Substitutions in a minibinder against a Pseudomonas YfbU family protein

The target was a YfbU family protein from Pseudomonas.

Target sequence: MEKLTVTMLCQIYAKLGIEDGLDPELVEQAVNSDSMWVLGWAYPMMFPEIETPDEVIFVGNVFDMFSFIGAGYAELSPADKARVDDSTPHAEAWLTFAGYDGNNEGEYLSIANTMVNRLDRFTEFSDVANKNSHCPSIERYARMYAAFDPIRQNLVMRSMTADEIIQVIREAIHPDNR

Starting binder sequence: DEERAEAEFIARQVRNASDFPEQFEEDLERLTKGLSPKQAFALAKFFARKAAGRGRHINDDEEDELIDLLLE

Computed backbone of the complex, before any changes:
Amino acid sequence: MEKLTVTMLCQIYAKLGIEDGLDPELVEQAVNSDSMWVLGWAYPMMFPEIETPDEVIFVGNVFDMFSFIGAGYAELSPADKARVDDSTPHAEAWLTFAGYDGNNEGEYLSIANTMVNRLDRFTEFSDVANKNSHCPSIERYARMYAAFDPIRQNLVMRSMTADEIIQVIREAIHPDNR
Amino acid sequence: DEERAEAEFIARQVRNASDFPEQFEEDLERLTKGLSPKQAFALAKFFARKAAGRGRHINDDEEDELIDLLLE
Repeated sequence: MEKLTVTMLCQIYAKLGIEDGLDPELVEQAVNSDSMWVLGWAYPMMFPEIETPDEVIFVGNVFDMFSFIGAGYAELSPADKARVDDSTPHAEAWLTFAGYDGNNEGEYLSIANTMVNRLDRFTEFSDVANKNSHCPSIERYARMYAAFDPIRQNLVMRSMTADEIIQVIREAIHPDNR
Repeated sequence: DEERAEAEFIARQVRNASDFPEQFEEDLERLTKGLSPKQAFALAKFFARKAAGRGRHINDDEEDELIDLLLE
């Protein structure tokens, strides 16, 4: 009943053409998909007490990591790019955000899509926000982020070095296969 | 030139920080350590002028406004 009431109010709100108010599509998504963090991110002054779930924090951390990796790699000399490319099997694959497993990681895939396509966050990933990795990604990203996090703390007005990128992408290889 | 490239780098870093509210304060603090006083003042002026509706999240137009402010 509550979800139906919100849906009807959002439809009325949209017909009224209110431009400076809430986005009724975001409100409907937040209520109907039980994803209230969306409102906390979109309207922090109105909803300051809504906490961000751990899964949402994880997706944000992963986008943040790949944003730094991508920017850092683009700035490397040709020689340093070659060092990164040759550092691990399939280095090219580990340098980019590969999405989430649509079959087993659907919550994370939905969060990533919402961040990029509903909230205009991490928009450099718009082409891949809905990407299905077709394989488990969460544990790999967690290993990579564990290496990335301490590097991140020292990135003051500079990009990642080749050695720093290699340190992170090496963690994409499962420990059993190293 | 180098000044414009640096302004674009700073503005992009502020924009990226604004994408992720859980990290924003920490990221901004880290970025500020690397700013000149002129750049820090421009950033403070930018946020003082920004409307409160969407909080501190920065869109494409606002990134461009910040670049202009950093360059005067």

All structures and changes in binding were computed, and none was measured experimentally.

1. K33F/G53W was applied to the starting design, which served as the first lead. Binder Lys33, in helix 2, had grazed target Val156, while the binder's loop residue Gly53 had no steady partner. In terms of predicted binding, the pair was a step backward. Phe33 still only grazed that valine and Trp53 found no lasting contact. Binder Arg30 gained a hydrogen bond to target Gln153, so the contacts did not explain the loss.

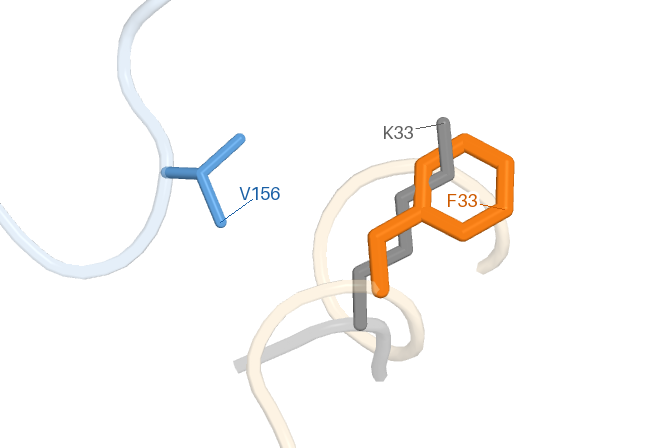
K33F beside target Val156, with the old side chain in gray, the new one in orange and the target in blue. The close-ups each come from a single predicted structure, whose polar contacts are dashed; only those that persist from model to model count as bonds in the text.

2. R15P/S18F/G34L altered two binder helices. In helix 1, Arg15 had brushed target Thr123 and Ser18 had made a backbone hydrogen bond to target Arg121; in helix 2, Gly34 had lightly touched target Val156 and Met157. The candidate was flagged as probably binding far more loosely than the current lead. It could not be placed reliably on the target. Proline may have disrupted helix 1, or the bulkier side chains may have crowded the interface.

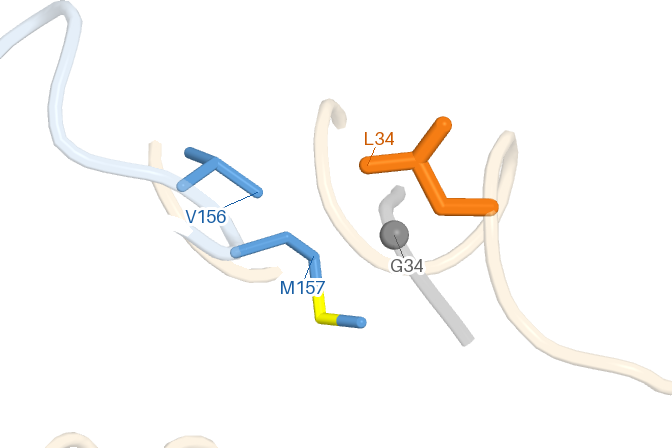
G34L beside target Val156 and Met157.

3. S18L/R30Y replaced Ser18, with its backbone bond to target Arg121, and Arg30 of helix 2, which had rested against target Gln153 and Val156 near the like-charged target Arg152. The predicted outcome was a large loss of binding. The bound arrangement was uncertain, leaving no dependable contacts from which to assign a cause.

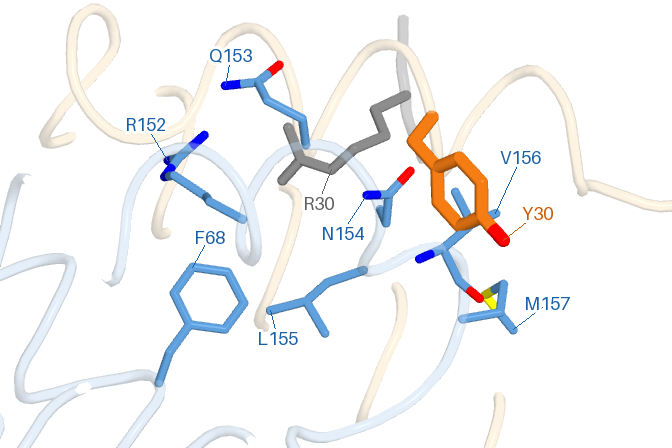
R30Y overlaid on the earlier design's pose, with target Phe68 and Arg152 through Met157.

4. D19E/F20M/P21V spanned the end of helix 1 and the following loop. Asp19 had hydrogen-bonded to target Arg121 and Phe122, Phe20 had contacted target Trp41, Ile57, Gly60, Asn61 and Phe122, and Pro21 had leaned on target Trp41. Given these substitutions, the candidate was expected to fall far short of the current lead. No well-defined complex emerged, possibly because changing consecutive residues reshaped a closely fitted turn.

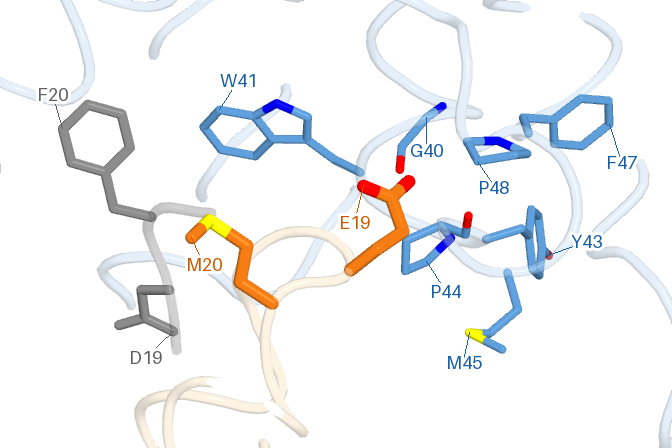
F20M and D19E overlaid on the earlier design's pose, with target residues including Trp41, Tyr43 and Met45.

5. D27T/L31F lay in helix 2. Asp27 had formed a salt bridge with target Arg152 while sitting near the like-charged target Asp64, and Leu31 had just reached target Met157. For modelled binding, this was a step back from the current lead. Thr27 hydrogen-bonded to target Arg152, and Phe31 packed against target Met157. Both contacts looked reasonable, and the cause of the loss remained unclear.

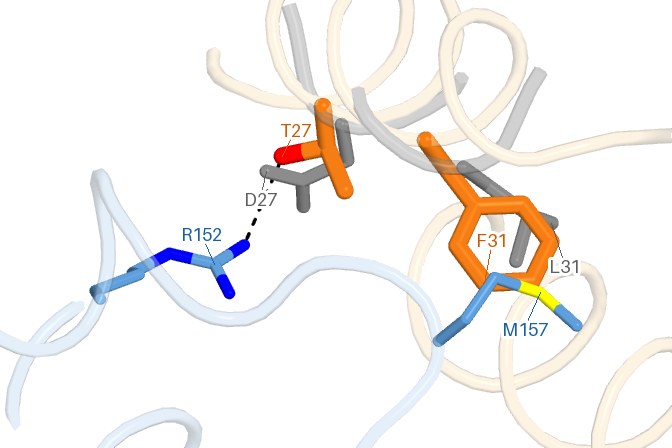
D27T and L31F with target Arg152 and Met157.

6. E22D/R30E shortened the loop residue Glu22, which had hydrogen-bonded to target Thr52, and reversed the charge of Arg30, which had lain against target Gln153 and Val156. Binding was predicted to be far looser than that of the current lead. The binder had no reliable placement, although an acid near target Arg152 might have seemed complementary. The shorter Asp22 may have lacked reach, but the two effects could not be separated.

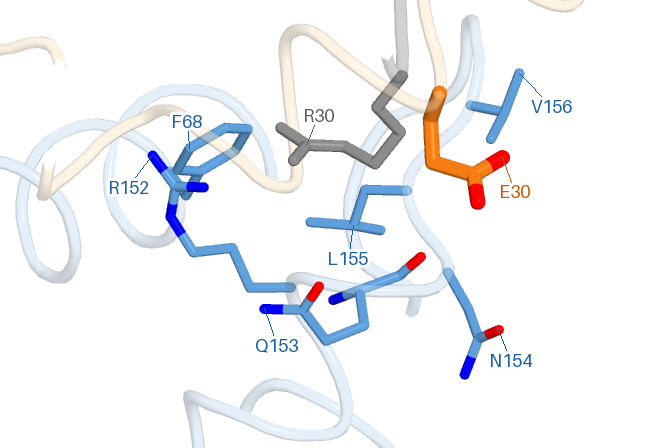
R30E overlaid on the earlier design's pose, with target Phe68 and Arg152 through Val156.

7. F20N/R30K removed the Phe20 ring from among target Trp41, Ile57, Gly60, Asn61 and Phe122, and replaced Arg30 beside target Gln153 and Val156. The computed outcome was a gain in binding, and this candidate became the current lead. Asn20 hydrogen-bonded to target Asp64 and kept contact with target Phe122, while Lys30 hydrogen-bonded to target Gln153. Binder Glu22 now met target Ile57, and binder Gln23 bonded to target Asn61 and touched target Arg152. A smaller polar residue may have let the loop settle closer, although neither substitution was tested alone.

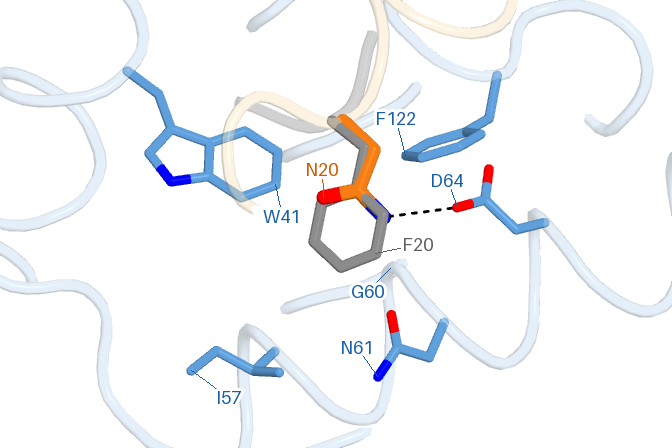
F20N with target Trp41, Ile57, Gly60, Asn61, Asp64 and Phe122.

8. E6D/E26R changed Glu6 of helix 1, which had rested on target Met157, and Glu26 of helix 2, which had skimmed target Gln153. Given this pair, the candidate was expected to roughly equal the current lead in binding, and it was not kept. Arg26 formed a salt bridge with target Asp149 but approached the positive target Arg152. Asp6 had no steady contact, Gln23 left target Arg152, and Lys30 lost its bond to target Gln153, so gains and losses plausibly cancelled.

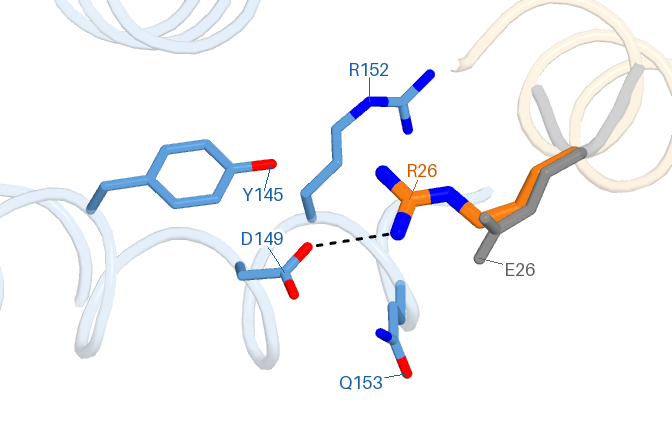
E26R with target Tyr145, Asp149, Arg152 and Gln153.

9. D19E/R54Y lengthened Asp19, which had both packed against and bonded to target Arg121 and Phe122, and replaced the loop residue Arg54, which had touched target Ala42 and Tyr43. In terms of predicted binding, it was a large step backward. Glu19 kept the hydrogen bonds but lost the packing against target Arg121, and Tyr54 contacted target Met45 instead. Either change in packing could have contributed.

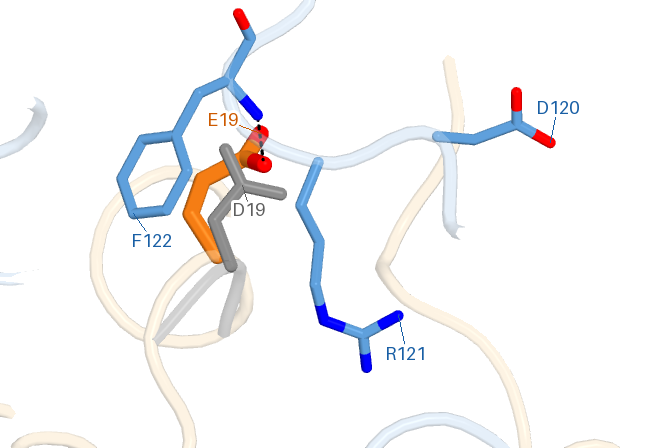
D19E with target Asp120, Arg121 and Phe122.

10. E6F/H57D replaced Glu6, next to target Met157, and the loop residue His57, which had bonded to the backbone of target Asp120 and lain against target Asp120 and Arg121. It was flagged as probably a much looser binder than the current lead. Both new residues retained the packing, but Asp57 lacked the hydrogen bond, and Ser18 lost its bond to target Arg121. Repulsion between binder Asp57 and target Asp120 was a likely contributor.

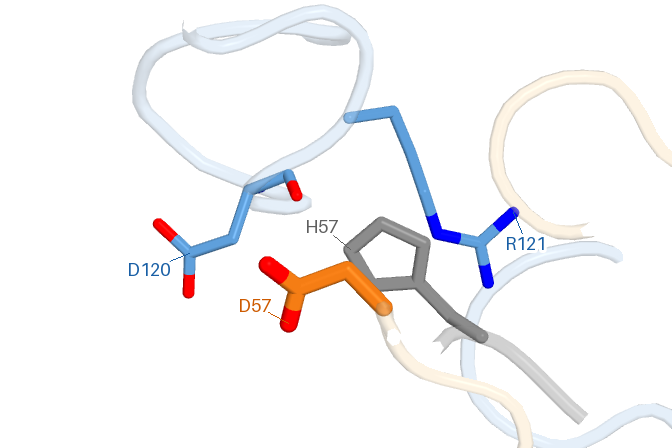
H57D with target Asp120 and Arg121, the old binder overlaid on the new pose.

11. I10M/D19E changed two helix 1 residues: Ile10, which had contacted target Met157, and Asp19, at target Arg121 and Phe122. The modelled outcome was a large loss of binding. Met10 kept its partner, whereas Glu19 again preserved the hydrogen bonds without packing against target Arg121. The recurrence suggested that glutamate was too long here, though it was never introduced alone.

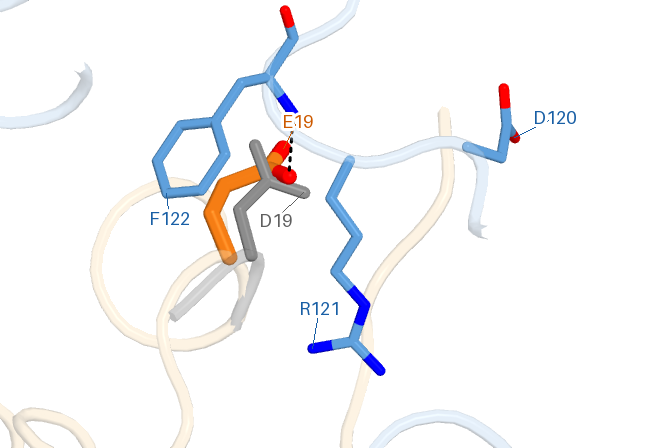
D19E beside target Asp120, Arg121 and Phe122.

12. D19N/D27F removed two binder acids: Asp19, at target Arg121 and Phe122, and Asp27, salt-bridged to target Arg152 near target Asp64. Given these substitutions, the candidate was expected to surpass the current lead in binding, and it took over that role. Asn19 retained the aspartate's contacts, and Phe27 lightly touched target Val156. Binder Gln13 gained hydrogen bonds to the backbone of target Leu155 and Met157, and Leu31 met target Val156, although binder Lys30 and His57 lost some packing. Less repulsion from target acids may have outweighed the lost salt bridge.

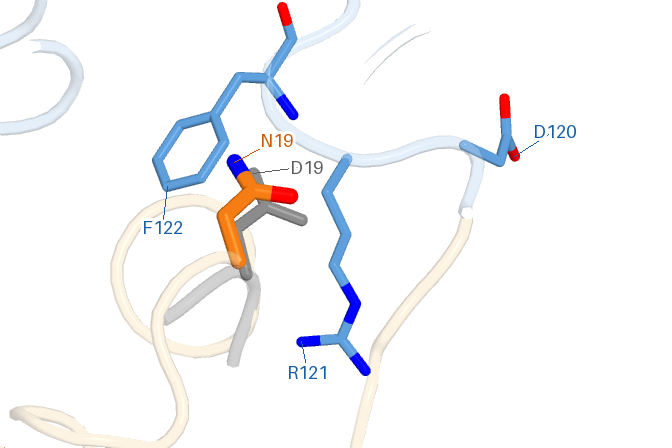
D19N with target Asp120, Arg121 and Phe122.

13. N20D/P21R altered adjacent loop residues. Asn20 had hydrogen-bonded to target Asn61 and Asp64, and Pro21 had rested on target Trp41. For computed binding, this was a large step back from the current lead. Arg21 bonded to the backbone of target Gly40, Phe47, Pro48 and Ile50, but Asp20 lacked the asparagine's hydrogen bonds, and binder Gln13 lost its own. Placing a negative charge against target Asp64, perhaps along with losing proline's rigidity, probably cost more than the new bonds supplied.

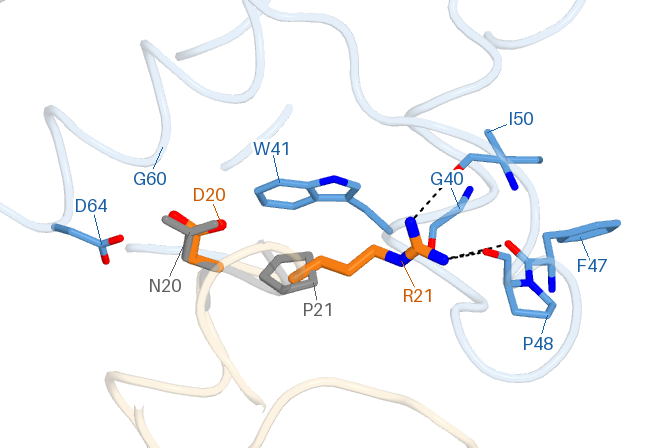
N20D and P21R with target residues including Gly40, Trp41, Gly60 and Asp64.

14. S18D/R54N replaced Ser18, backbone-bonded to target Arg121, and Arg54, then lying against target Tyr43. The candidate was predicted to bind more loosely than the current lead. Both contacts survived, while Pro21 gained target Arg121 and Arg56 gained target Ala42 and Tyr43 as partners. These contacts offered no explanation for the decline.

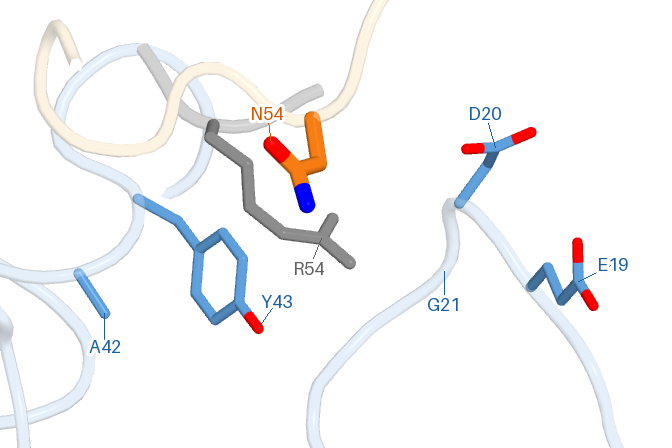
R54N with the target's Glu19, Asp20, Gly21, Ala42 and Tyr43.

15. D1S/G34A/R56K changed the N-terminal Asp1, Gly34 in helix 2 and the loop residue Arg56, none of which had steady target contact in the current lead. The predicted outcome was a gain in binding, and all three substitutions were carried forward. Only Ala34 reached the target, brushing its Val156 and Met157. Alanine favors helices more than glycine does and may have steadied helix 2, but its contribution was not isolated.

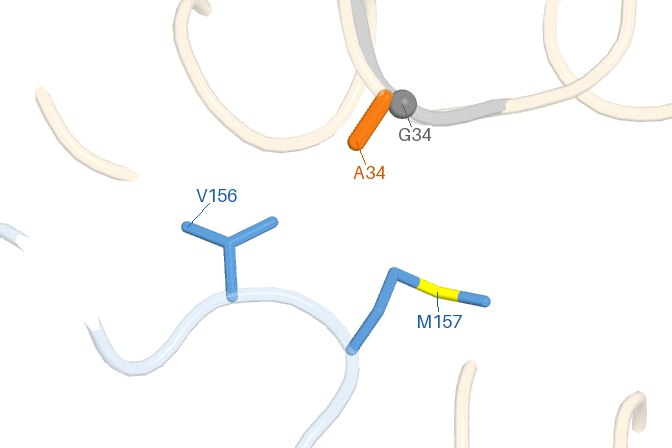
G34A with target Val156 and Met157.

16. Q23Y/L35K affected two loop positions. Gln23 had hydrogen-bonded to target Asn61 and touched target Arg152, and Leu35 had packed against target Met157. Given this pair, binding was expected to fall far short of the current lead's. Both positions kept their packing, but the bond to target Asn61 disappeared and Asn20 lost contact with target Gly60. Tyrosine may have displaced the loop, and a charged lysine may have been a poor neighbor for methionine.

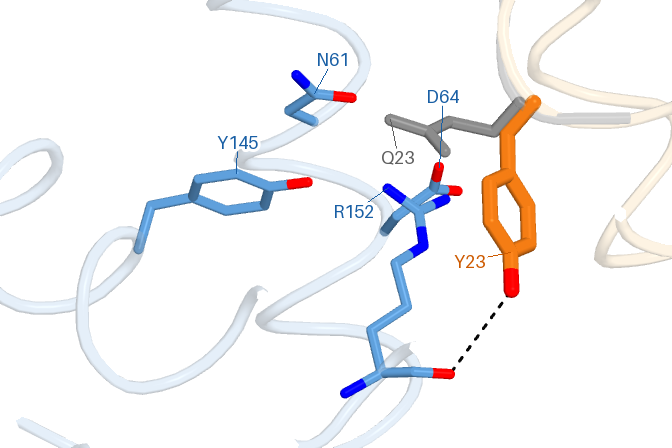
Q23Y with target Asn61, Asp64, Tyr145 and Arg152.

17. S18E/K30L replaced Ser18, at target Arg121, and Lys30, which had hydrogen-bonded to the side chain and backbone of target Gln153 while resting on target Val156. In terms of predicted binding, it was a step backward. Glu18 kept the backbone bond, but Leu30 only grazed the lysine's former partners, and Arg54 parted from target Ala42. Loss of the lysine's hydrogen-bonding amine was a plausible cause.

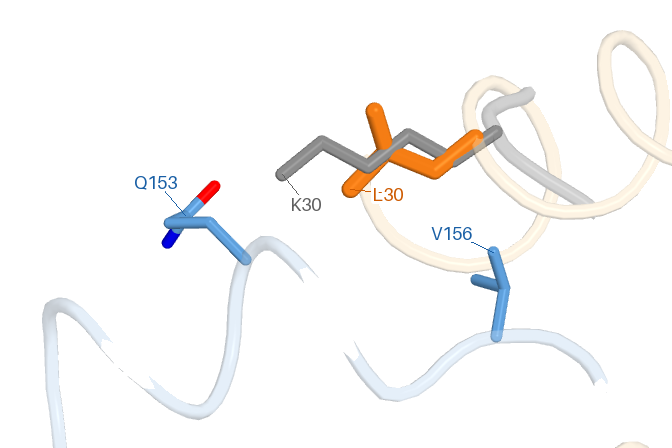
K30L with target Gln153 and Val156.

18. F9M/E22A/R54N touched separate parts of the interface. Phe9 of helix 1 had contacted target Met157 and Arg158, Glu22 had bonded to target Thr52 and touched target Ile57, and Arg54 had met target Ala42 and Tyr43. The candidate was flagged as probably binding more loosely than the current lead. Met9 kept its partners, but Ala22 retained only target Ile57 and Asn54 made merely glancing contacts. Lys30 also lost its bond to the backbone of target Gln153, and Leu35 left target Met157, so several small losses may have accumulated.

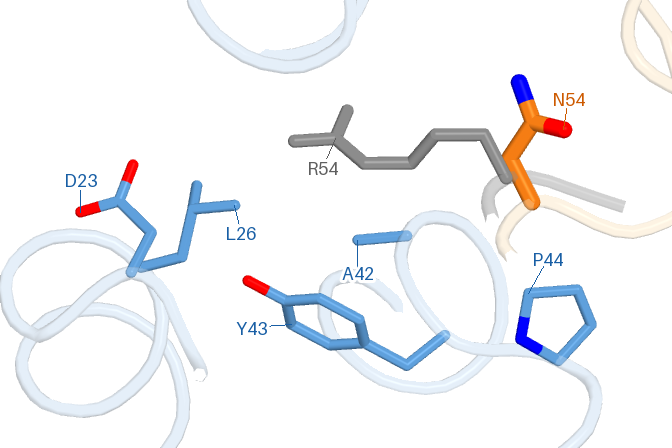
R54N with the target's Asp23, Leu26, Ala42, Tyr43 and Pro44.

The best design was candidate 15, which carried D1S/D19N/F20N/D27F/R30K/G34A/R56K relative to the start. It was predicted to bind far better than the starting design, and its interface was modelled with confidence.

Final binder sequence: SEERAEAEFIARQVRNASNNPEQFEEFLEKLTKALSPKQAFALAKFFARKAAGRGKHINDDEEDELIDLLLE

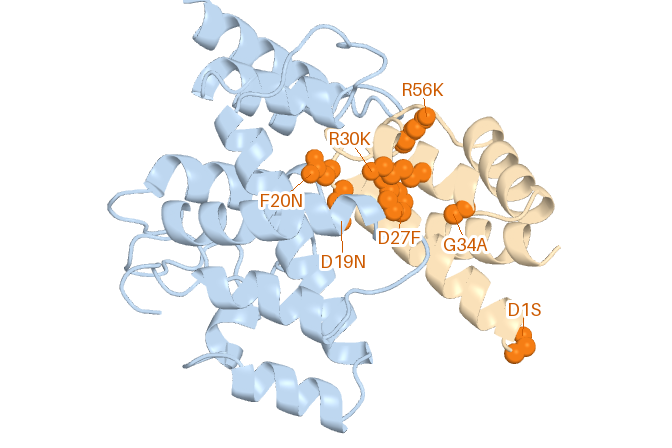
The final complex, with the target in pale blue, the binder in pale orange and the side chains that differ from the start as orange spheres.

The predictions favored compact, neutral, polar side chains where binder helix 1 turned into the loop. Asn19 fitted against target Arg121 and Phe122, and Asn20 hydrogen-bonded to target Asn61 and Asp64. Beside them, Pro21 rested on target Trp41, and the longer polar Glu22 and Gln23 reached target Thr52 and Asn61, respectively. Ser18 bonded to target Arg121, His57 bonded to the backbone of target Asp120, and Arg54 lay against target Ala42 and Tyr43.

Around target Val156 and Met157, the predictions favored mostly nonpolar packing from binder Phe9, Ile10, Phe27, Leu31 and Leu35, with a small alanine at position 34. Hydrogen-bond donors bordered this patch: Gln13 for the backbone of target Leu155 and Met157, and Lys30 for target Gln153.

The predictions disfavored candidates with acids at binder positions 20 or 57, which faced target aspartates, and those with glutamate at 19, a replacement for Ser18, or a neutral or acidic residue at 30. Candidates that gave up the hydrogen bonds of Glu22 or Gln23 also fared poorly. Because substitutions were always made together, these preferences for individual positions remained inferences.